Student: The target is a bacterial HotDog ACOT-type domain-containing protein: MELISTKICKTSDIGVNDNLFGGTMLSWMDEAGGTYAAIKCCTPNMITLKIDEVVFQRPVKVKEHIKIYGKILSIGKSSIKLKIEAYRLNFNEHGQEDLVCSTQMLFVRINENGRATPIEEMVRVNLVKNL

The starting binder is an antibody Fv: VH: QVQLQQWGAGLLKPSETLSLTCAVYGGAVSDMDLSWIRQPPGKGLEWIGEILMGGSTNYNPSLKSRVTMSVDTSKNQFSLKVSSVTAADTAVYFCARFVLGEDFNGVWGKGTTVTVSS VL: QSVLTQPPSASGTPGQRVSISCSGSSSNIGGHIVWWYQQLPGTAPKLLIFGLDQRPSGVPDRFSGSKSGTSASLAISGLRSEDEADYYCAADDDSLNMHVFGTGTKVTVL

Folding the sequences together gives this model.
Amino acid sequence: MELISTKICKTSDIGVNDNLFGGTMLSWMDEAGGTYAAIKCCTPNMITLKIDEVVFQRPVKVKEHIKIYGKILSIGKSSIKLKIEAYRLNFNEHGQEDLVCSTQMLFVRINENGRATPIEEMVRVNLVKNL
Amino acid sequence: QVQLQQWGAGLLKPSETLSLTCAVYGGAVSDMDLSWIRQPPGKGLEWIGEILMGGSTNYNPSLKSRVTMSVDTSKNQFSLKVSSVTAADTAVYFCARFVLGEDFNGVWGKGTTVTVSS
Amino acid sequence: QSVLTQPPSASGTPGQRVSISCSGSSSNIGGHIVWWYQQLPGTAPKLLIFGLDQRPSGVPDRFSGSKSGTSASLAISGLRSEDEADYYCAADDDSLNMHVFGTGTKVTVL
């Protein structure tokens, strides 16, 4: 798994019960996945088509630090499927990381008309070569 | 592992509609690029078309007016219809899944023989 | 007419190297990745090579691909009896707006 982004849970990120709002966590993970897909596919024209089951494992409190990781699961003609996992840092456990949230995300390259369009062939081949 | 199991009517009369189904095991049909390919007796492979993740379809232009591909996510299946068949549509028809990755598997169905009577 | 032309047959003895050509045009091989498939008798095709020389997991390294201009080649080194099959090249074609397969080559192990 590759580190994509880091976040700090701020007071503005809190929902009910003094925990990080689940929608905010999902937004961070979608942004991380989208950037990762765009970089790997060498185009900004990637959209989120599908987010699979989202599992919230642990709460996140103000001041906690989050690491969001990703890896490529598969590459289609116009699409890329990612595993996205968010971990909280445990500073009392020598920087151990606890899984907070996990999902799989499917990103699709689109053209100017919003229709699926092929990812460049050599980009797809090079991604598989480096897996 | 992804596996494909295909079926459909094997004997047709001219002008009927060919209808084939491919069931996907070991993965979601919505996460795959899916294709149909045919092989006439004693001849080579002919690409019929594909349905991509997100639902976009691309068809062989010579067949496009007669071909429809679709996905049924509730049954985890995808299908091919070819209308107005003739003897020229006699072939073995294969469904195929094409996805590259750590678990890459260029998976084809075992084929369905379709014969159009003269 | 097929847009990708292959020799109808090729042969060799065990341990030899066999090469299969695939002749195309600028609208297909010249601008696109070439795929190679193996079809054993009575079975569905299996992907051997994609891209320039990439092999799916489980394909022996004695299968290799190359491309120059509008032509591609599959090489089978250390020929074995289980390599007796039909072999097809394939590529996208910009003029036809479709994926095209070659005419096929039957490899015989003598």
């Amino acid at each position: 798994m590759e580190l994509i982004s880091t976040k700090i849970c701020k007071t503005s990120d809190i929902g009910v019960n003094d925990n990080l709002f689940g929608g905010t966590m999902l937004s961070w993970m979608d942004e991380a996945g989208g950037t990762y897909a765009a970089i790997k596919c060498c185009t900004p024209n990637m959209i989120t088509l599908k987010i699979d089951e989202v599992v919230f494992q642990r709460p996140v409190k103000v001041k906690e630090h989050i690491k969001i990781y990703g890896k490529i699961l598969s590459i289609g003609k116009s699409s890329i499927k990612l595993k996205i996992e968010a971990y909280r840092l445990n500073f009392n456990e020598h920087g151990q990381e606890d899984l907070v949230c996990s999902t799989q995300m499917l990103f699709v390259r689109i053209n100017e008309n919003g229709r699926a369009t092929p990812i460049e062939e050599m980009v797809r081949v090079n991604l598989v070569k480096n897996l | 592992q992804v596996q494909l199991q295909q079926w459909g009517a094997g004997l047709l009369k001219p002008s009927e509609t060919l209808s084939l189904t491919c069931a996907v095991y070991g993965g979601a049909v919505s996460d795959m690029d899916l294709s149909w390919i045919r092989q006439p007796p004693g001849k080579g492979l002919e690409w019929i078309g594909e349905i991509l993740m997100g639902g976009s379809t691309n068809y062989n232009p010579s067949l496009k007016s007669r071909v429809t591909m679709s996905v049924d996510t509730s049954k985890n299946q995808f299908s091919l219809k070819v209308s107005s068949v003739t003897a020229a549509d006699t072939a073995v028809y294969f469904c195929a899944r094409f996805v590259l990755g750590e678990d890459f598997n260029g998976v084809w169905g075992k084929g369905t023989t379709v014969t159009v009577s003269s | 007419q097929s847009v990708l032309t292959q020799p109808p047959s090729a042969s060799g003895t065990p341990g030899q190297r066999v090469s299969i050509s695939c002749s195309g045009s600028s609208s297909n091989i010249g601008g696109h990745i070439v795929w190679w498939y193996q079809q054993l008798p009575g079975t569905a095709p299996k992907l051997l090579i994609f891209g320039l020389d990439q092999r799916p997991s489980g394909v022996p390294d004695r299968f290799s691909g190359s491309k120059s201009g509008t032509s591609a080649s599959l090489a089978i080194s250390g020929l074995r009896s289980e390599d007796e099959a039909d072999y097809y090249c394939a590529a996208d074609d910009d003029s036809l707006n479709m994926h095209v397969f070659g005419t096929g080559t039957k490899v015989t192990v003598l």

How does it sit?

Tutor: All structures and binding effects here are computed, not measured. Numbering is sequential along each chain; binder residues carry HC or LC for heavy or light chain, and unmarked residues are the target's.

HC Asp31, HC Glu50 and HC Glu102 form salt bridges with target lysines, while HC Leu100 pairs its backbone with that of Ile75. The light chain lies along the helix spanning Glu121 to Lys129.

Student: What does HC Met53Asp + LC Ile33Gln do?

Tutor: It is predicted to be neutral, so the start remains the running best. HC Asp53 trades packing against Leu106 for a hydrogen bond to Ser79. LC Gln33 loses Val125 but keeps its backbone bond to Glu121.

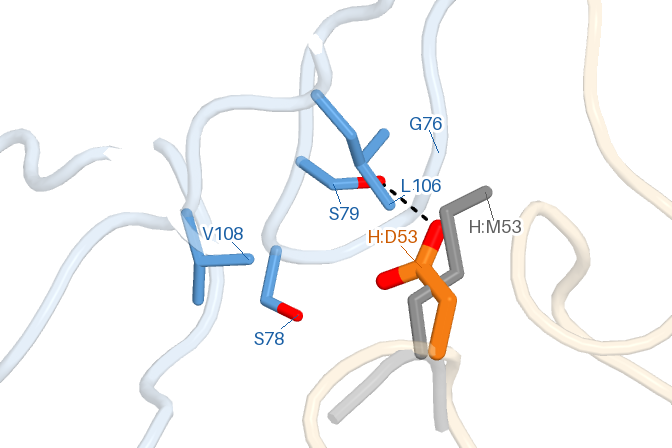
HC Met53Asp near Ser79 and Leu106, with the old side chain gray, the new one orange and target residues blue. These views use one predicted model apiece and draw its polar contacts as dashes; the text goes by what most predictions agree on, which may be fewer bonds.

Student: And HC Asp33Pro + LC Asp92Glu?

Tutor: This design is predicted to be strongly deleterious. It has no reliable placement, so explanations are inferences. Proline cannot reproduce the hydrogen bond from HC Asp33 to the Lys77 backbone, and LC Glu92 keeps a negative charge that sat near Glu121.

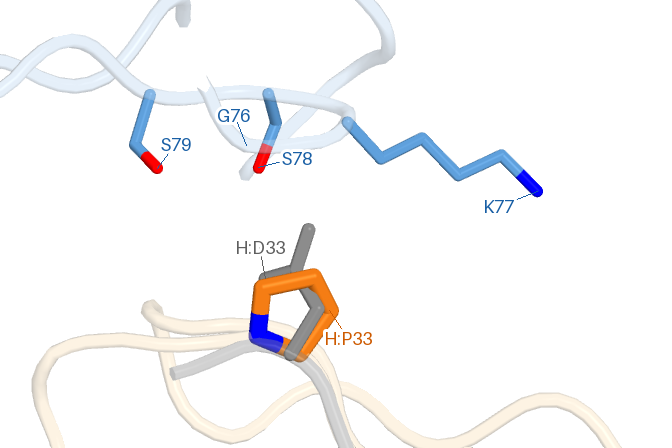
HC Asp33Pro laid onto the earlier pose, beside Lys77 and Ser78.

Student: What about HC Asp33Tyr + HC Leu100Met?

Tutor: The prediction is strongly deleterious, again without a trustworthy pose. Tyrosine may crowd the loop at Gly76, and methionine may fit Val128 less well than leucine. Neither swap is isolated.

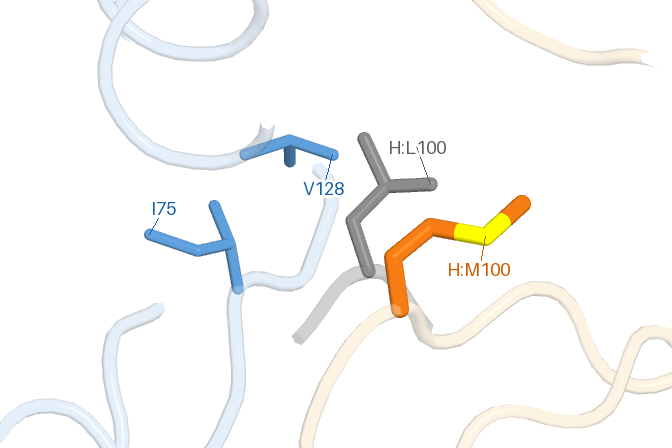
HC Leu100Met with Ile75 and Val128.

Student: How does HC Asp31Asn + LC Gly31Ala fare?

Tutor: It is predicted to be deleterious. Uncharged HC Asn31 rests against Leu49 and Leu106, giving up salt bridges to Lys50 and Lys81, while LC Ala31 only grazes Glu121. The lost charge is a plausible cause, though contacts around Lys77 also shift.

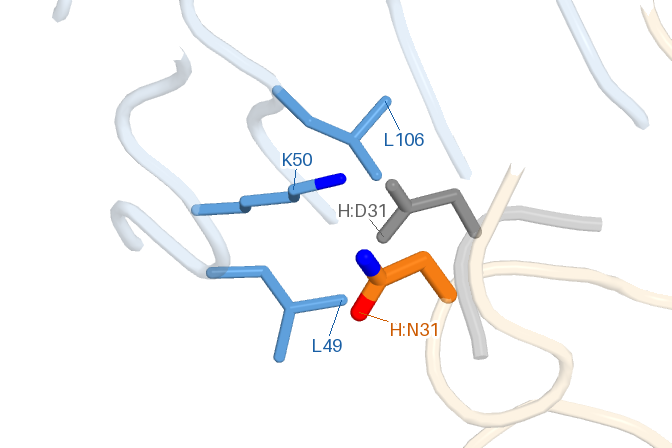
HC Asp31Asn near Leu49, Lys50 and Leu106, with the old binder laid onto the new pose.

Student: And HC Val99Gly?

Tutor: That swap is predicted to be neutral. Packing against Ser74 disappears and glycine merely brushes Ile75, but a new salt bridge from LC Asp92 to Lys77 may compensate.

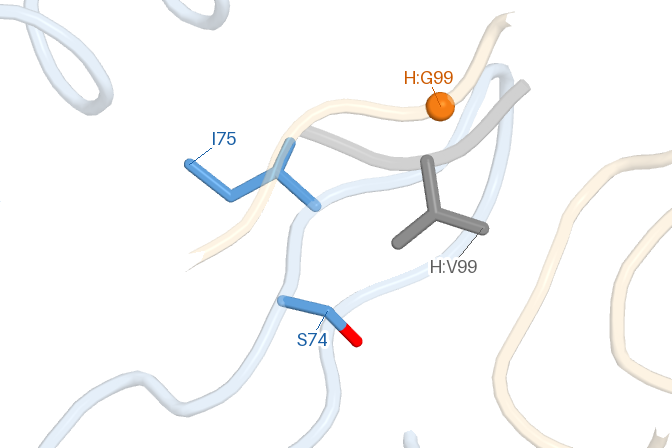
HC Val99Gly beside Ser74 and Ile75.

Student: What happens with HC Glu50Lys + HC Gly101Gln?

Tutor: A strongly deleterious effect is predicted, and the binder's position is uncertain. HC Glu50 normally pairs with Lys77, so lysine probably turns attraction into repulsion. The glutamine, adding bulk near Leu73 and Ser74, could also contribute.

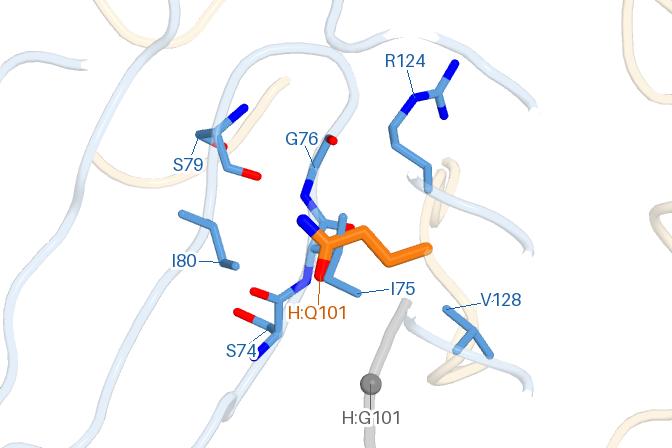
HC Gly101Gln laid onto the earlier pose, with Ser74, Ile75 and Val128.

Student: And HC Gly101Phe + LC Ile33His?

Tutor: Together they are predicted to be neutral. The phenyl ring lies against Leu73 and Ser74, which glycine hardly reached, while histidine loses Met122 and Val125. The Lys50 salt bridge and Ile75 backbone bond also go, so gains and losses may cancel.

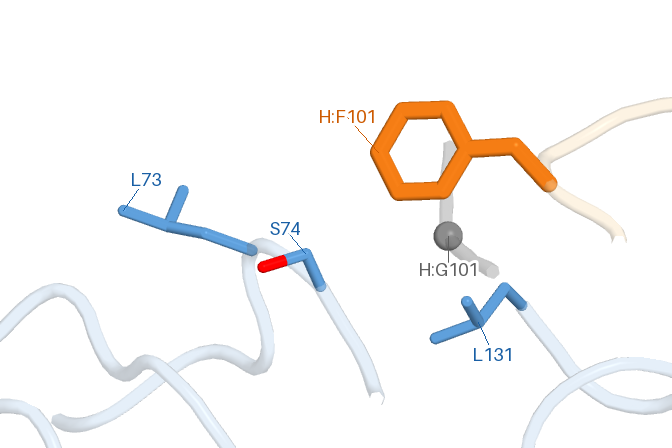
HC Gly101Phe with Leu73, Ser74 and Leu131.

Student: What about HC Phe98Trp + LC Gly51Asp?

Tutor: This design is predicted to be beneficial and becomes the running best, so both swaps carry forward. HC Phe98 had no lasting contact, whereas the larger tryptophan reaches Gly76, Lys77 and Arg124. LC Asp51 turns a glancing contact with Val125 into packing and forms a salt bridge with Lys129. Either swap, or both, could supply the gain.

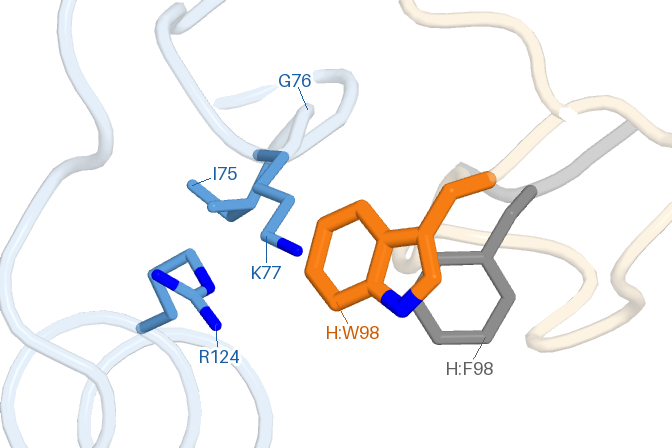
HC Phe98Trp with Gly76, Lys77 and Arg124.

Student: How does HC Glu102Ile compare with that running best?

Tutor: It is predicted to be strongly deleterious, with no dependable pose. Isoleucine cannot keep glutamate's salt bridge to Lys71, but its branched shape might also disturb the binder's loop, so charge need not be the cause.

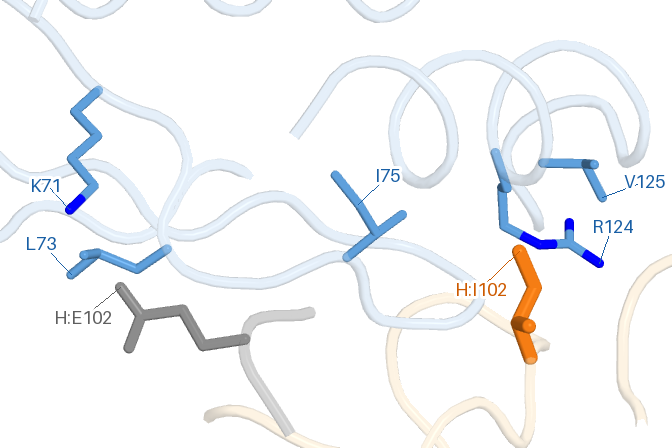
HC Glu102Ile laid onto the earlier pose, with Lys71 and Leu73.

Student: And HC Glu50Gly?

Tutor: The swap is predicted to be deleterious. Glycine loses the salt bridge to Lys77, and although LC Asp92 picks up that lysine, it apparently cannot compensate. Along with the earlier lysine design, this suggests HC position 50 needs its acid.

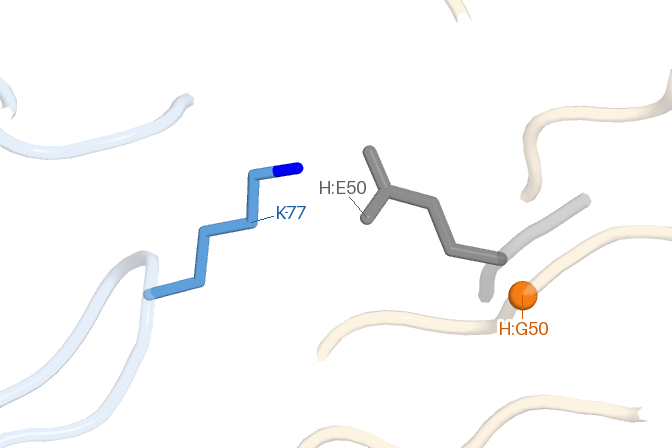
HC Glu50Gly with Lys77.

Student: What does HC Gly101Ile + LC Asp92His do?

Tutor: It is predicted to be neutral and is not kept. Isoleucine settles against Ser74, and histidine removes a negative charge near Glu121. LC Trp35 gains contacts with the target helix, but the Lys71 salt bridge is lost.

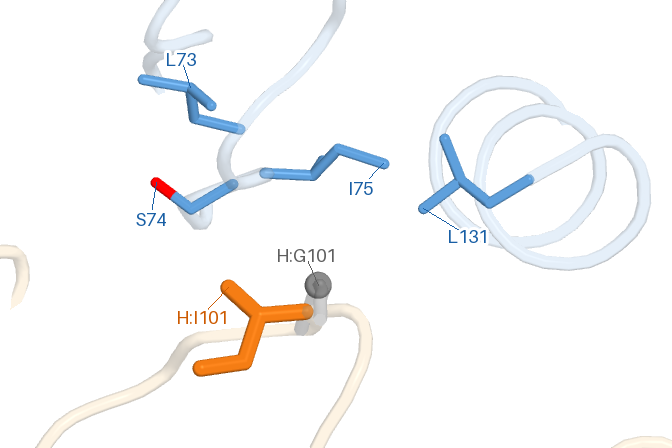
HC Gly101Ile near Leu73 and Ser74.

Student: And HC Asp31Glu?

Tutor: This swap is predicted to be beneficial and joins the running best. Glutamate keeps the Lys50 salt bridge and Leu106 packing, and its charge no longer sits close to the target's Asp52. The extra carbon probably eases that repulsion. Elsewhere, the HC Gly54 backbone gains a hydrogen bond to Arg115, while the Lys71 salt bridge drops out.

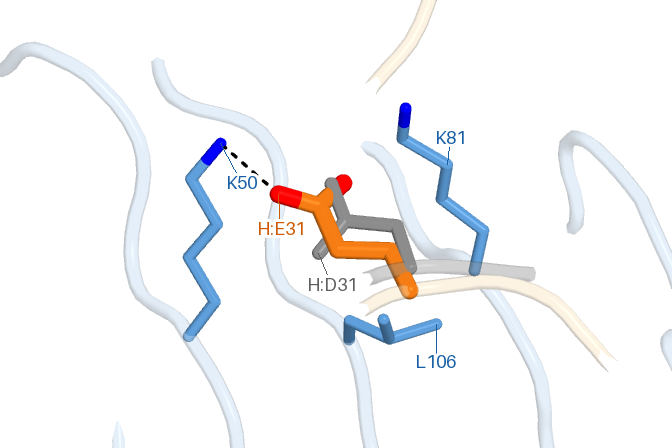
HC Asp31Glu with Lys50, Lys81 and Leu106.

Student: What about LC Ile33His alone?

Tutor: It is predicted to be deleterious. Histidine retains the backbone bond to Glu121 and contact with Val125, but loses isoleucine's packing against Glu121 and Met122. A polar ring probably fits this helix less snugly. In the earlier neutral pair, the partner swap or different background may have masked that cost.

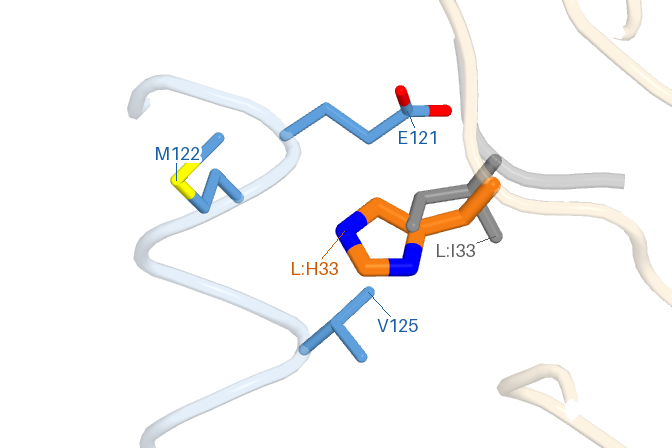
LC Ile33His with Glu121, Met122 and Val125.

Student: And HC Asp33Glu?

Tutor: A deleterious effect is predicted. Both acids hydrogen-bond to Lys77 and Ser78, so their own contacts don't explain it. The longer side chain may displace its neighbors, since HC Gly54 and HC Ser56 both lose bonds to Arg115.

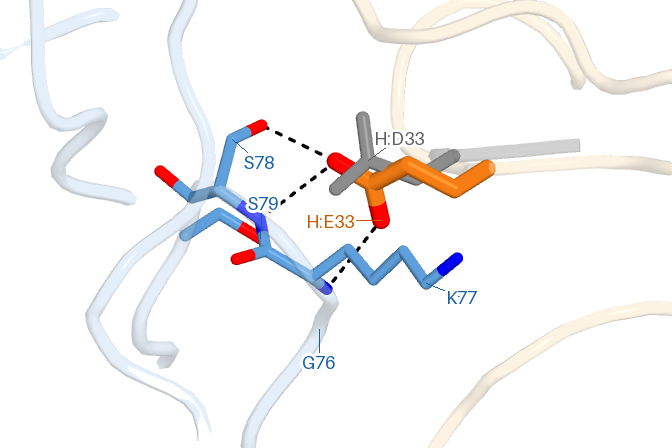
HC Asp33Glu beside Lys77 and Ser78.

Student: How does HC Gly54Phe + LC Gln54Tyr fare?

Tutor: The pair is predicted to be beneficial and enters the running best. HC Phe54 keeps glycine's backbone bond to Arg115 and adds packing against Ile47, Leu49, Val108, Arg115 and Ala116. LC Tyr54 covers Val128 as well as Lys129, which glutamine already touched. Burying more nonpolar surface probably helps, though the two contributions cannot be separated.

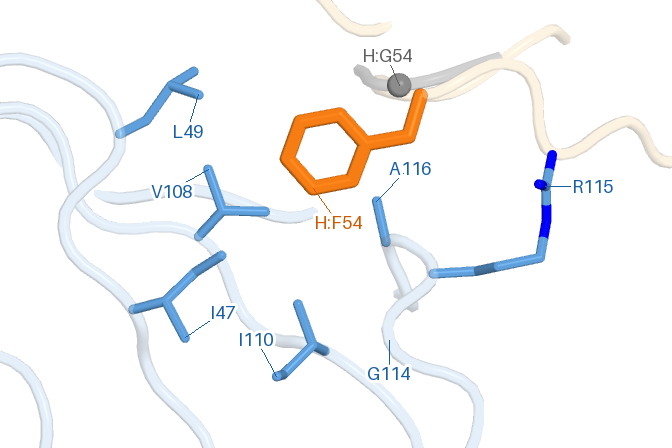
HC Gly54Phe with Ile47, Leu49, Val108 and Arg115.

Student: And HC Glu102Ala?

Tutor: It is predicted to be neutral, leaving the running best unchanged. Here glutamate only skims Lys71, so there seems little to lose, and alanine rests against Leu131. The contrast with isoleucine could reflect either side-chain shape or the changed background.

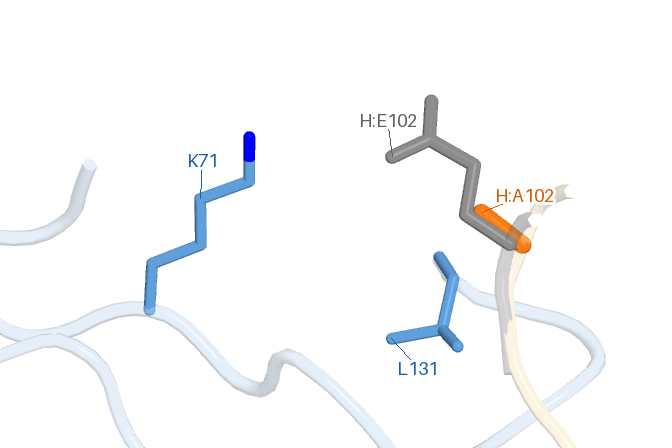
HC Glu102Ala with Lys71 and Leu131.

Student: Which design is best overall?

Tutor: The one carrying HC Asp31Glu + HC Gly54Phe + HC Phe98Trp + LC Gly51Asp + LC Gln54Tyr. That combination is predicted to be strongly beneficial relative to the start, with a confidently modelled interface: VH: QVQLQQWGAGLLKPSETLSLTCAVYGGAVSEMDLSWIRQPPGKGLEWIGEILMFGSTNYNPSLKSRVTMSVDTSKNQFSLKVSSVTAADTAVYFCARWVLGEDFNGVWGKGTTVTVSS VL: QSVLTQPPSASGTPGQRVSISCSGSSSNIGGHIVWWYQQLPGTAPKLLIFDLDYRPSGVPDRFSGSKSGTSASLAISGLRSEDEADYYCAADDDSLNMHVFGTGTKVTVL

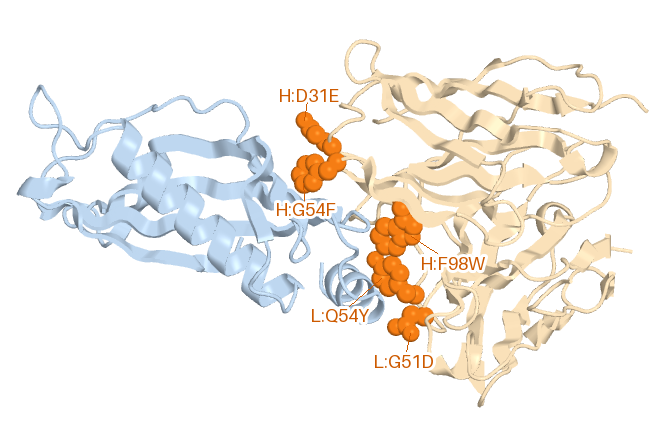
The final complex, with the target pale blue, the binder pale orange and side chains that differ from the start as orange spheres.

Student: What does this target want from a binder?

Tutor: The predictions favor acids of suitable length: HC Glu31 at Lys50, HC Glu50 at Lys77, and the shorter HC Asp33 against the loop at Lys77 and Ser78. Along the helix they favor aliphatic LC Ile33, while HC Leu100 covers Val128 and bonds to the Ile75 backbone.

They also favor aromatic rings that reach additional surface, with support coming in pairs: HC Trp98 together with LC Asp51, an acid facing Lys129, and HC Phe54 on the hydrophobic strand patch together with LC Tyr54.

Extra bulk at HC position 101 brings no predicted gain. The predictions argue against removing or reversing the heavy-chain acids facing Lys50 and Lys77, replacing HC Asp33, or introducing LC His33 or HC Ile102.